The starting design was an antibody Fv modelled against an XRE family transcriptional regulator from Campylobacter. All structures and outcomes described here are model predictions, and none has been tested by experiment.

Target sequence: MQSFKWQISKRLKQAMRERDIDNLTLVRRTDELYSRSHPGHDEDMRAEVYTVLDEYAPNVDIEIFDLVCKILDVKIELGKDA

Starting heavy and light chains: VH: EVQLVESGGGLVQPGGSLRLSCAASGYIYSNAAIHWVRQAPGKGLEWIGGIKLSNGQTIFSPKFKGRFTISADTSKNTAYLQMNSLRAEDTAVYYCARDRGTGIFLYWGQGTLVTVSS VL: DIQMTQSPSSLSASVGDRVTITCRASSSSFNGSVHWYQQKPGKAPKLLIYSASYLRSGVPSRFSGSRSGTDFTLTISSLQPEDFATYYCQQYYSPITFGQGTKVEIK

A model of the two together, with the target as the first chain:
Amino acid sequence: MQSFKWQISKRLKQAMRERDIDNLTLVRRTDELYSRSHPGHDEDMRAEVYTVLDEYAPNVDIEIFDLVCKILDVKIELGKDA
Amino acid sequence: EVQLVESGGGLVQPGGSLRLSCAASGYIYSNAAIHWVRQAPGKGLEWIGGIKLSNGQTIFSPKFKGRFTISADTSKNTAYLQMNSLRAEDTAVYYCARDRGTGIFLYWGQGTLVTVSS
Amino acid sequence: DIQMTQSPSSLSASVGDRVTITCRASSSSFNGSVHWYQQKPGKAPKLLIYSASYLRSGVPSRFSGSRSGTDFTLTISSLQPEDFATYYCQQYYSPITFGQGTKVEIK
């Protein structure tokens, strides 16, 4: 059985293919959104974006994960009655 | 640009103690962690442990838990490695490295030498 | 705990050679990835590749990484004089572990 991270990373990469967004474009758009709430940051977030996409990387920056989902229009919802 | 500077290395007798510092410059990322990695002369890299700067949570290699402790002063963007009951086999260059919550050590200091000599 | 075993421990090669270094996880159920570092004598390690296959910005394209199951490979397609160094893989499930290193020497 493949992990949850493996499955979600595969879905995100499929969304990239559906929207014709390549890795560099995703990084650039993520950096743009990240900068809005982190005006003092001084490094690109390429490594964090690629870690979100890597199905074998369980350690992700949750804020970057959220931004990637927003850019790719992938919605992940928590159930109300768990 | 991020820089990491280790300090506090030197010569110490067996059984002694030493505290190393790792001062980080640049933006403080919310998931940033400082890790300590050592390298004995002619040997490979050995992870000691790390500390998340935002909340002080530590993780340790089981090998070092008990003799070594890690702390941080977030106001100074600095992590510390306290080493106690030092032995000759603890002689090494001690590096600090930073990740941003991913386990990827993008930036390393240049290391500080600790020599434990009887 | 996951141990990473590198092969070979050392190798001799000439400028222009293709060099391949392998890093294998101790458990066939390992479901993580690795990062690759280069270290020259007297210097701190430098990150080359993260998440098995992504090059750090500024790393020459002659470096590449790949995975097959729990086996990870660093390849240098045409070895250059500045590439003579020791290479380490790293996995990042706690406790973080490094491979024992692969020293690449001039033939």

Residues are numbered sequentially along each chain, rather than by an antibody numbering scheme.

The heavy chain sat over the target's acidic stretch from H38 to E48. In CDR-H1, Y27 lay against target H38, G40 and H41, Y29 reached target Y34 and the end of that loop, and N31 hydrogen-bonded to target D61. In CDR-H3, R98 formed a salt bridge with target E43, R100 paired with target E43 and E48, and T102 rested on target E48 and T51.

The light chain covered the adjoining helix and loop. Its Y50 and Y54 touched the target's own Y50, its S51 hydrogen-bonded to target D54, and its S33, R67, Y92 and Y93 lined target Y56 to P58. Each design was made from, and compared with, the best one so far, called the parent.

## Design 1: heavy-chain 29, light-chain 50

Changing Y to R at heavy-chain position 29 and Y to W at light-chain position 50 sharply decreased predicted affinity. In the parent, heavy-chain Y29 lay against target Y34, H41, E43 and M45 and hydrogen-bonded to D42 and the loop backbone. Light-chain Y50 rested on target A47 and Y50.

The variant could not be placed reliably, so its contacts were unknown. Arginine might seem suited to an acidic loop, but it lacks tyrosine's broad ring, while tryptophan needs extra room. Either change could have been responsible.

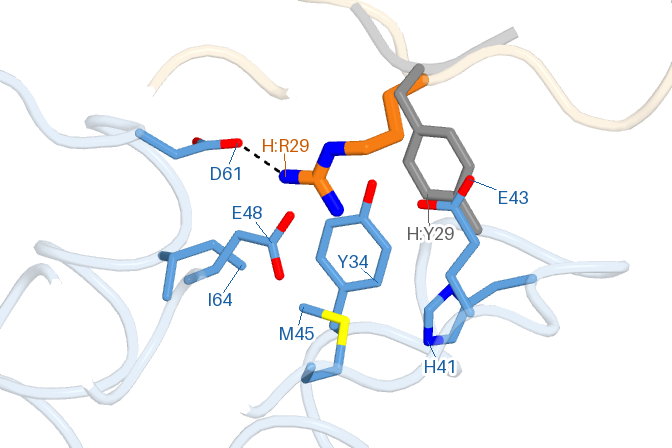
Y to R at heavy-chain position 29 near target Y34, H41, E43 and M45, with the old side chain gray, the new one orange and target residues blue. The close-ups each come from a single predicted structure, whose polar contacts are dashed; the text follows the consensus of the predictions, so the two can differ.

## Design 2: heavy-chain 98 and 100

With R to N at heavy-chain position 98 and R to Y at heavy-chain position 100, the Fv was predicted to bind far more weakly. Both arginines had formed salt bridges with target E43, and R100 had also engaged target E48 and the D44 backbone. No dependable binding arrangement emerged. Neutral replacements cannot balance those carboxylates, which probably explains the loss, although the pair did not reveal each arginine's share.

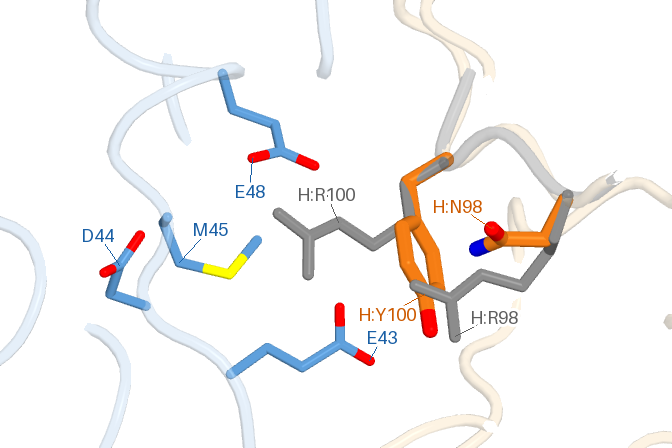
R to N at heavy-chain position 98 and R to Y at position 100, overlaid on the parent's pose beside target E43, D44, M45 and E48.

## Design 3: heavy-chain 101, light-chain 33 and 92

This design combined G to K at heavy-chain position 101, S to G at light-chain position 33 and Y to E at light-chain position 92. Computed binding went down steeply, and the model settled on no clear pose.

Heavy-chain G101 had only grazed target N59. Light-chain S33 had made a backbone hydrogen bond with target Y56, and light-chain Y92 had covered target A57 and P58. Glycine can keep a backbone bond but may loosen a loop, and glutamate brings negative charge to an already acidic surface. The bulk of lysine was another possible cause.

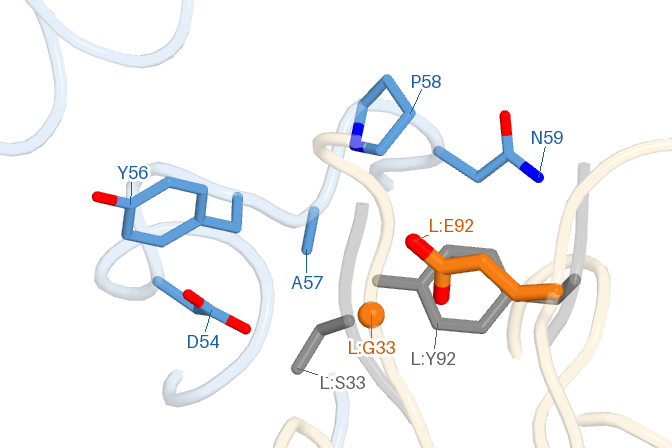
S to G at light-chain position 33 and Y to E at position 92, overlaid on the parent's pose near target D54, Y56, A57, P58 and N59.

## Design 4: heavy-chain 101, light-chain 53

G to N at heavy-chain position 101, together with S to Q at light-chain position 53, increased predicted affinity. The asparagine brushed target N59 and V60, where glycine had brushed only N59. Light-chain position 53 made no lasting contact before or after.

Elsewhere, light-chain N31 came to rest on target Y56, while heavy-chain R100 left target M45 and light-chain Y92 left target P58. These small shifts did not clearly explain the gain. Both changes were carried forward, making design 4 the parent.

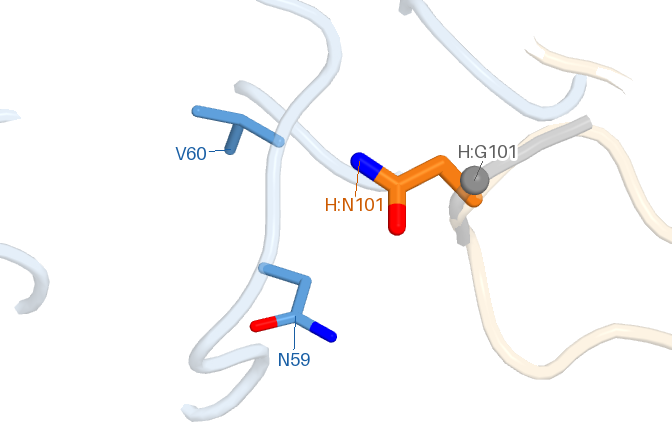
G to N at heavy-chain position 101, beside target N59 and V60.

## Design 5: heavy-chain 98

A single change, R to F at heavy-chain position 98, was predicted to be strongly deleterious. The salt bridge to target E43 vanished, and phenylalanine found no stable contact in its place. Heavy-chain Y29 also lost its packing on target E43 and its bond to the D42 backbone, and light-chain S51 lost its bond to target D54.

Heavy-chain Y107 gained a hydrogen bond to target E43 and heavy-chain R100 returned to target M45, without making up the difference. R98 therefore seemed both to balance a charge and to steady neighbouring contacts.

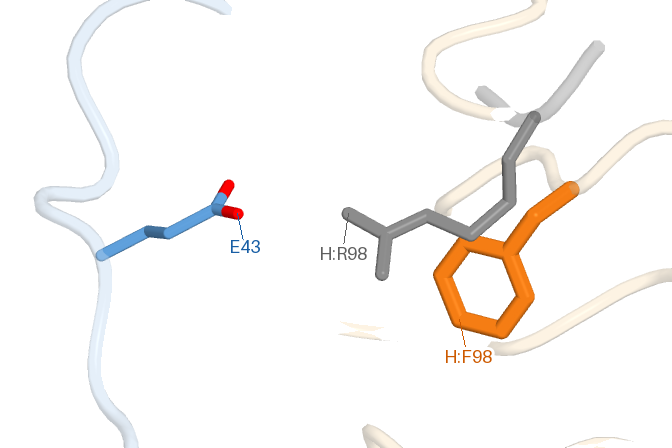
R to F at heavy-chain position 98, beside target E43.

## Design 6: heavy-chain 31

Changing N to T at heavy-chain position 31 left computed binding about the same. Asparagine had packed against and hydrogen-bonded to target D61, whereas the shorter threonine hardly reached it. Light-chain Y92 regained target P58. The bond to D61 apparently added little, as often happens when water can satisfy the same polar groups. Design 4 remained the parent.

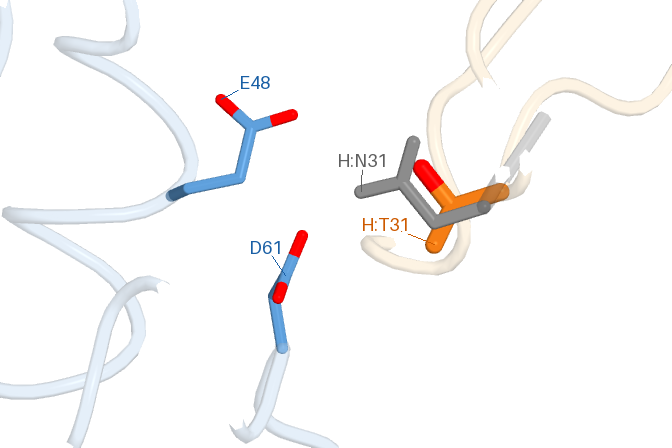
N to T at heavy-chain position 31, with target E48 and D61.

## Design 7: heavy-chain 102

After T to K at heavy-chain position 102, predicted affinity fell greatly. Threonine had sat against target E48, so a lysine might have been expected to add a salt bridge. Instead, the complex had no trustworthy pose. The site may be too cramped for a long side chain, or a positive charge may sit poorly so near heavy-chain R100, which already paired with E48.

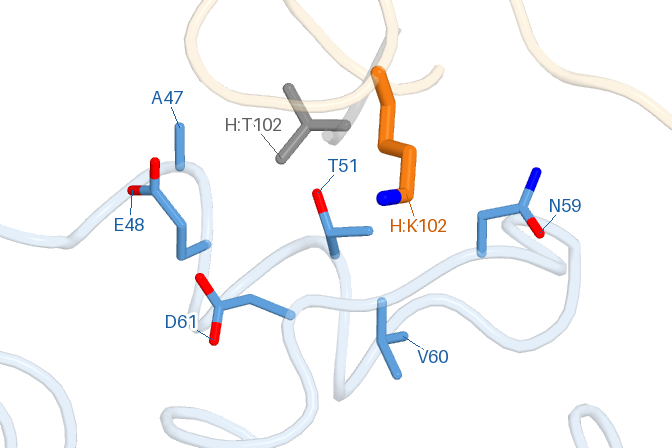
T to K at heavy-chain position 102, among target A47, E48, T51 and N59 to D61.

## Design 8: heavy-chain 101, light-chain 54

The combination of N to S at heavy-chain position 101 and Y to E at light-chain position 54 was predicted to be neutral. Serine touched target D61, replacing asparagine's faint contact with target N59 and V60. Glutamate still lay against target Y50, as tyrosine had. Both positions appeared tolerant, though opposing effects could have cancelled. Neither change was kept.

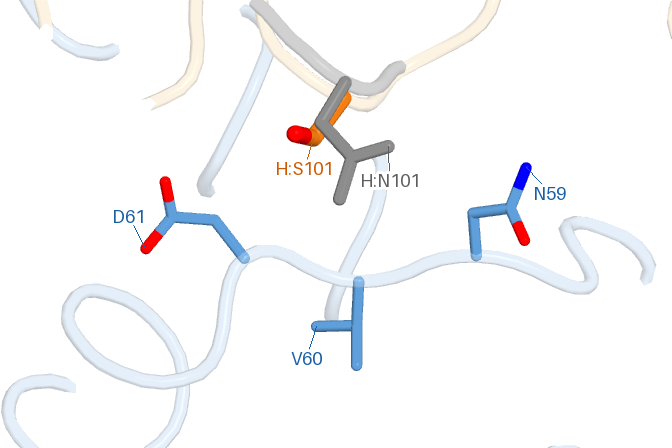
N to S at heavy-chain position 101, near target N59, V60 and D61.

## Design 9: heavy-chain 100

R to D at heavy-chain position 100 made computed binding go down drastically, leaving the Fv without a reliable placement. Arginine had bridged target E43 and E48 while hydrogen-bonding to the D44 backbone. Aspartate is too short for that role and would probably repel both glutamates. Because this change reversed the charge, it could not separate lost attraction from added repulsion.

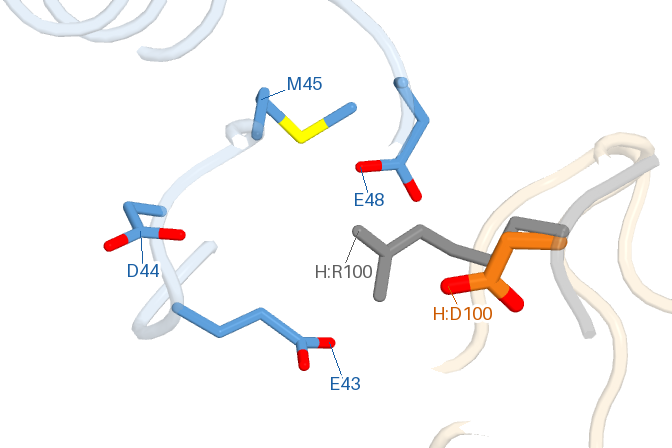
R to D at heavy-chain position 100, facing target E43, D44, M45 and E48.

## Design 10: heavy-chain 27 and 100

Pairing Y to S at heavy-chain position 27 with R to Y at heavy-chain position 100 gave a design predicted to bind much more weakly. Its position on the target was again uncertain. Serine offered little of the surface that Y27 had laid over target H38, G40 and H41, and tyrosine could not reproduce the salt bridges of R100. The result agreed with the other replacements of R100, but left the importance of Y27 open.

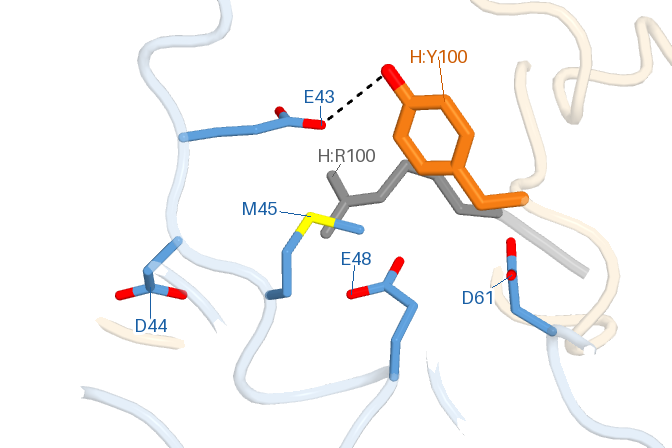
R to Y at heavy-chain position 100, near target E43, D44, M45, E48 and D61.

## Design 11: light-chain 54

With Y to F at light-chain position 54, predicted affinity was essentially unchanged. Phenylalanine rested on target Y50 just as tyrosine had. This change removed only the hydroxyl, which suggested that the group contributed little here. The parent was retained.

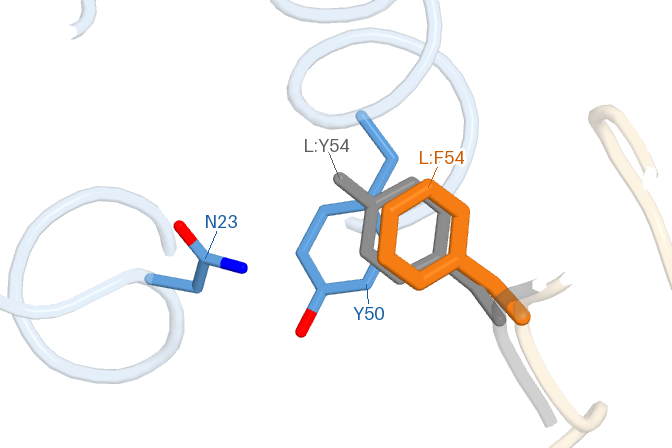
Y to F at light-chain position 54, with target N23 and Y50.

## Design 12: heavy-chain 29, light-chain 33 and 93

Y to F at heavy-chain position 29, S to G at light-chain position 33 and Y to T at light-chain position 93 together caused a large decrease in predicted affinity. Heavy-chain F29 preserved the ring contacts with target Y34, H41, E43 and M45, but the hydrogen bonds to D42 and the loop backbone were gone. Light-chain G33 lost the bonds to target D54 and Y56, and light-chain T93 no longer reached target P58.

Heavy-chain R100 also shifted from target E43 and D44 toward Y34 and D61. The hydroxyl of heavy-chain Y29 may help hold the target loop in place, but the accompanying changes prevented a firm conclusion.

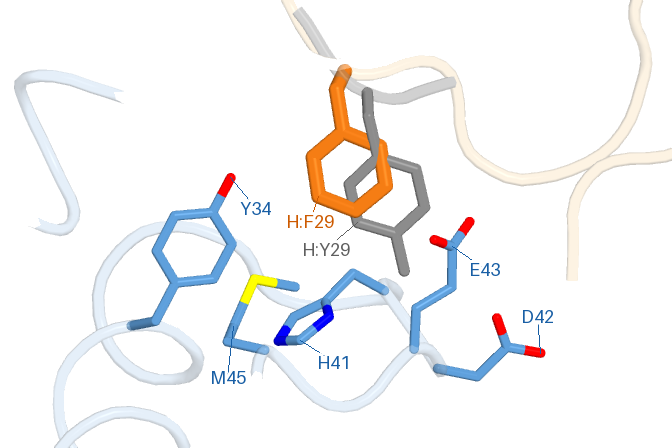
Y to F at heavy-chain position 29, against target Y34, H41, D42, E43 and M45.

## Design 13: heavy-chain 27 and 29, light-chain 92

Y to K at heavy-chain positions 27 and 29, plus Y to E at light-chain position 92, was predicted to be highly deleterious. Heavy-chain K27 merely skimmed target P39 and E43. Heavy-chain K29 formed a salt bridge with target E43 but gave up tyrosine's packing and hydrogen bonds. Light-chain E92 touched target P58 instead of N59.

Heavy-chain R100 again gained target Y34 and D61 and lost the D44 backbone, while heavy-chain T102 moved from target E48 to V60. Added charge pairing seemed a poor exchange for a close aromatic fit, although the glutamate may also have contributed.

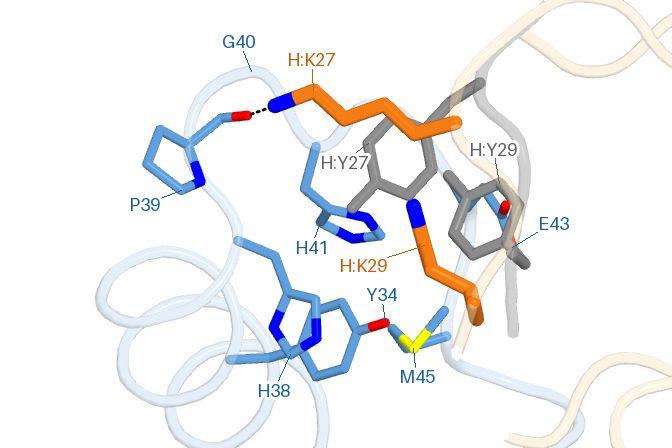
Y to K at heavy-chain positions 27 and 29, along target Y34, H38 to H41, E43 and M45.

## Design 14: light-chain 54

With Y to I at light-chain position 54, the Fv was predicted to bind more tightly. Isoleucine kept the contact with target Y50, and the gains appeared around it. Light-chain Y50 and the backbone of light-chain L55 both hydrogen-bonded to target R46, and heavy-chain T102 packed against target T51.

Phenylalanine had been neutral here, as had glutamate in its paired design, so shape may have mattered more than hydrophobicity alone. A compact, branched side chain perhaps let CDR-L2 settle closer to the helix. Design 14 became the parent.

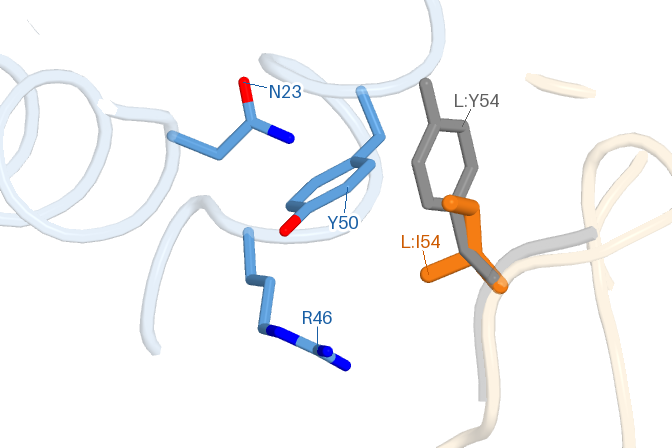
Y to I at light-chain position 54, near target N23, R46 and Y50.

## Design 15: heavy-chain 31

On the new parent, N to T at heavy-chain position 31 was again predicted to be neutral. The hydrogen bond to target D61 gave way to a marginal touch, and heavy-chain R100 picked up target M45. The same result in a second background strengthened the inference that this bond was dispensable. The change was not carried forward.

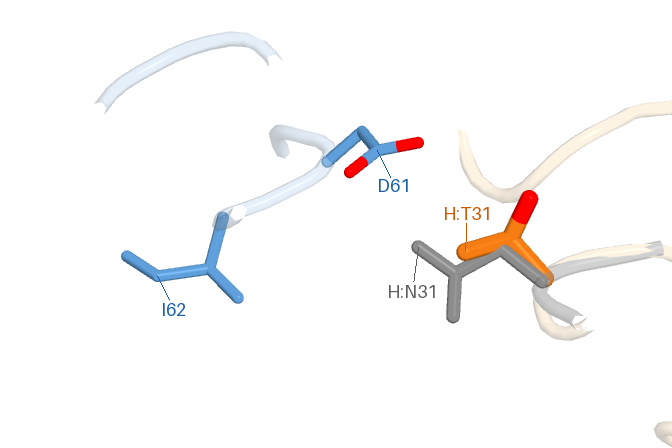
N to T at heavy-chain position 31, beside target D61 and I62.

## Design 16: heavy-chain 106, light-chain 57 and 95

Computed binding went up with L to Q at heavy-chain position 106, S to K at light-chain position 57 and P to G at light-chain position 95. Light-chain K57 formed a salt bridge with target D44, where serine had only grazed target R46. Heavy-chain Q106 remained peripheral, brushing target E48 as well as A47, and light-chain position 95 stayed out of steady contact.

The backbone of heavy-chain E1 gained a hydrogen bond to target D42, while light-chain Y93 left target P58. The new salt bridge was a plausible source of the gain, but it was never tested alone. All three changes were kept.

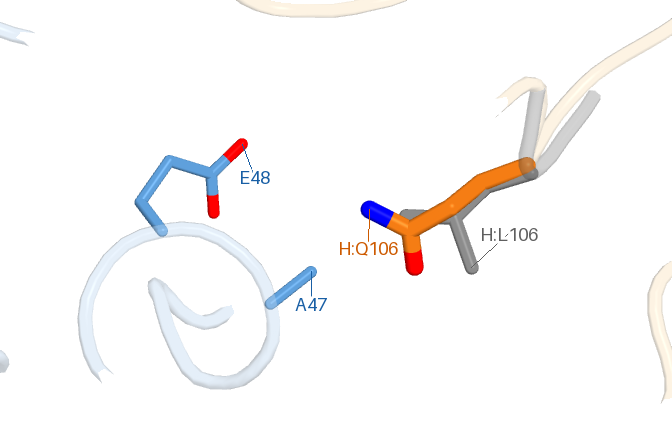
L to Q at heavy-chain position 106, beside target A47 and E48.

## The final design

Design 16 was the best overall, with a confidently modelled interface and much higher predicted affinity than the start. It carried the new heavy-chain N101 and Q106 and light-chain Q53, I54, K57 and G95.

Final heavy and light chains: VH: EVQLVESGGGLVQPGGSLRLSCAASGYIYSNAAIHWVRQAPGKGLEWIGGIKLSNGQTIFSPKFKGRFTISADTSKNTAYLQMNSLRAEDTAVYYCARDRNTGIFQYWGQGTLVTVSS VL: DIQMTQSPSSLSASVGDRVTITCRASSSSFNGSVHWYQQKPGKAPKLLIYSAQILRKGVPSRFSGSRSGTDFTLTISSLQPEDFATYYCQQYYSGITFGQGTKVEIK

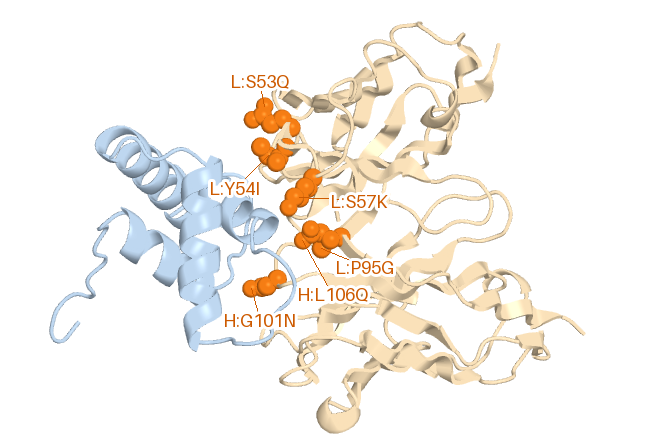
The final complex, with the target pale blue, the binder pale orange and the side chains that differ from the start shown as orange spheres.

## What the target wants

The predictions favored keeping arginines at heavy-chain positions 98 and 100, facing target E43 and E48, and a compact residue such as threonine at heavy-chain position 102. They also favored tyrosines at heavy-chain positions 27 and 29 over the target's H38 to M45 loop, and light-chain S33, Y50 and Y92 along target R46 to N59, though those residues were only ever replaced in combination.

Predicted gains came from around this core. Isoleucine at light-chain position 54, against target Y50, had the clearest support. Lysine at light-chain position 57, reaching target D44, and asparagine at heavy-chain position 101, which finally bonded to the target V60 backbone, each belonged to a favorable combination. Heavy-chain position 31 accepted either asparagine or threonine.

The predictions argued against removing the central arginines, placing an acid between the target's glutamates, or trading well-fitted tyrosines and threonine for long basic side chains. On this acidic surface, added positive charge looked most promising at the rim, where it could reach a carboxylate without displacing an existing fit.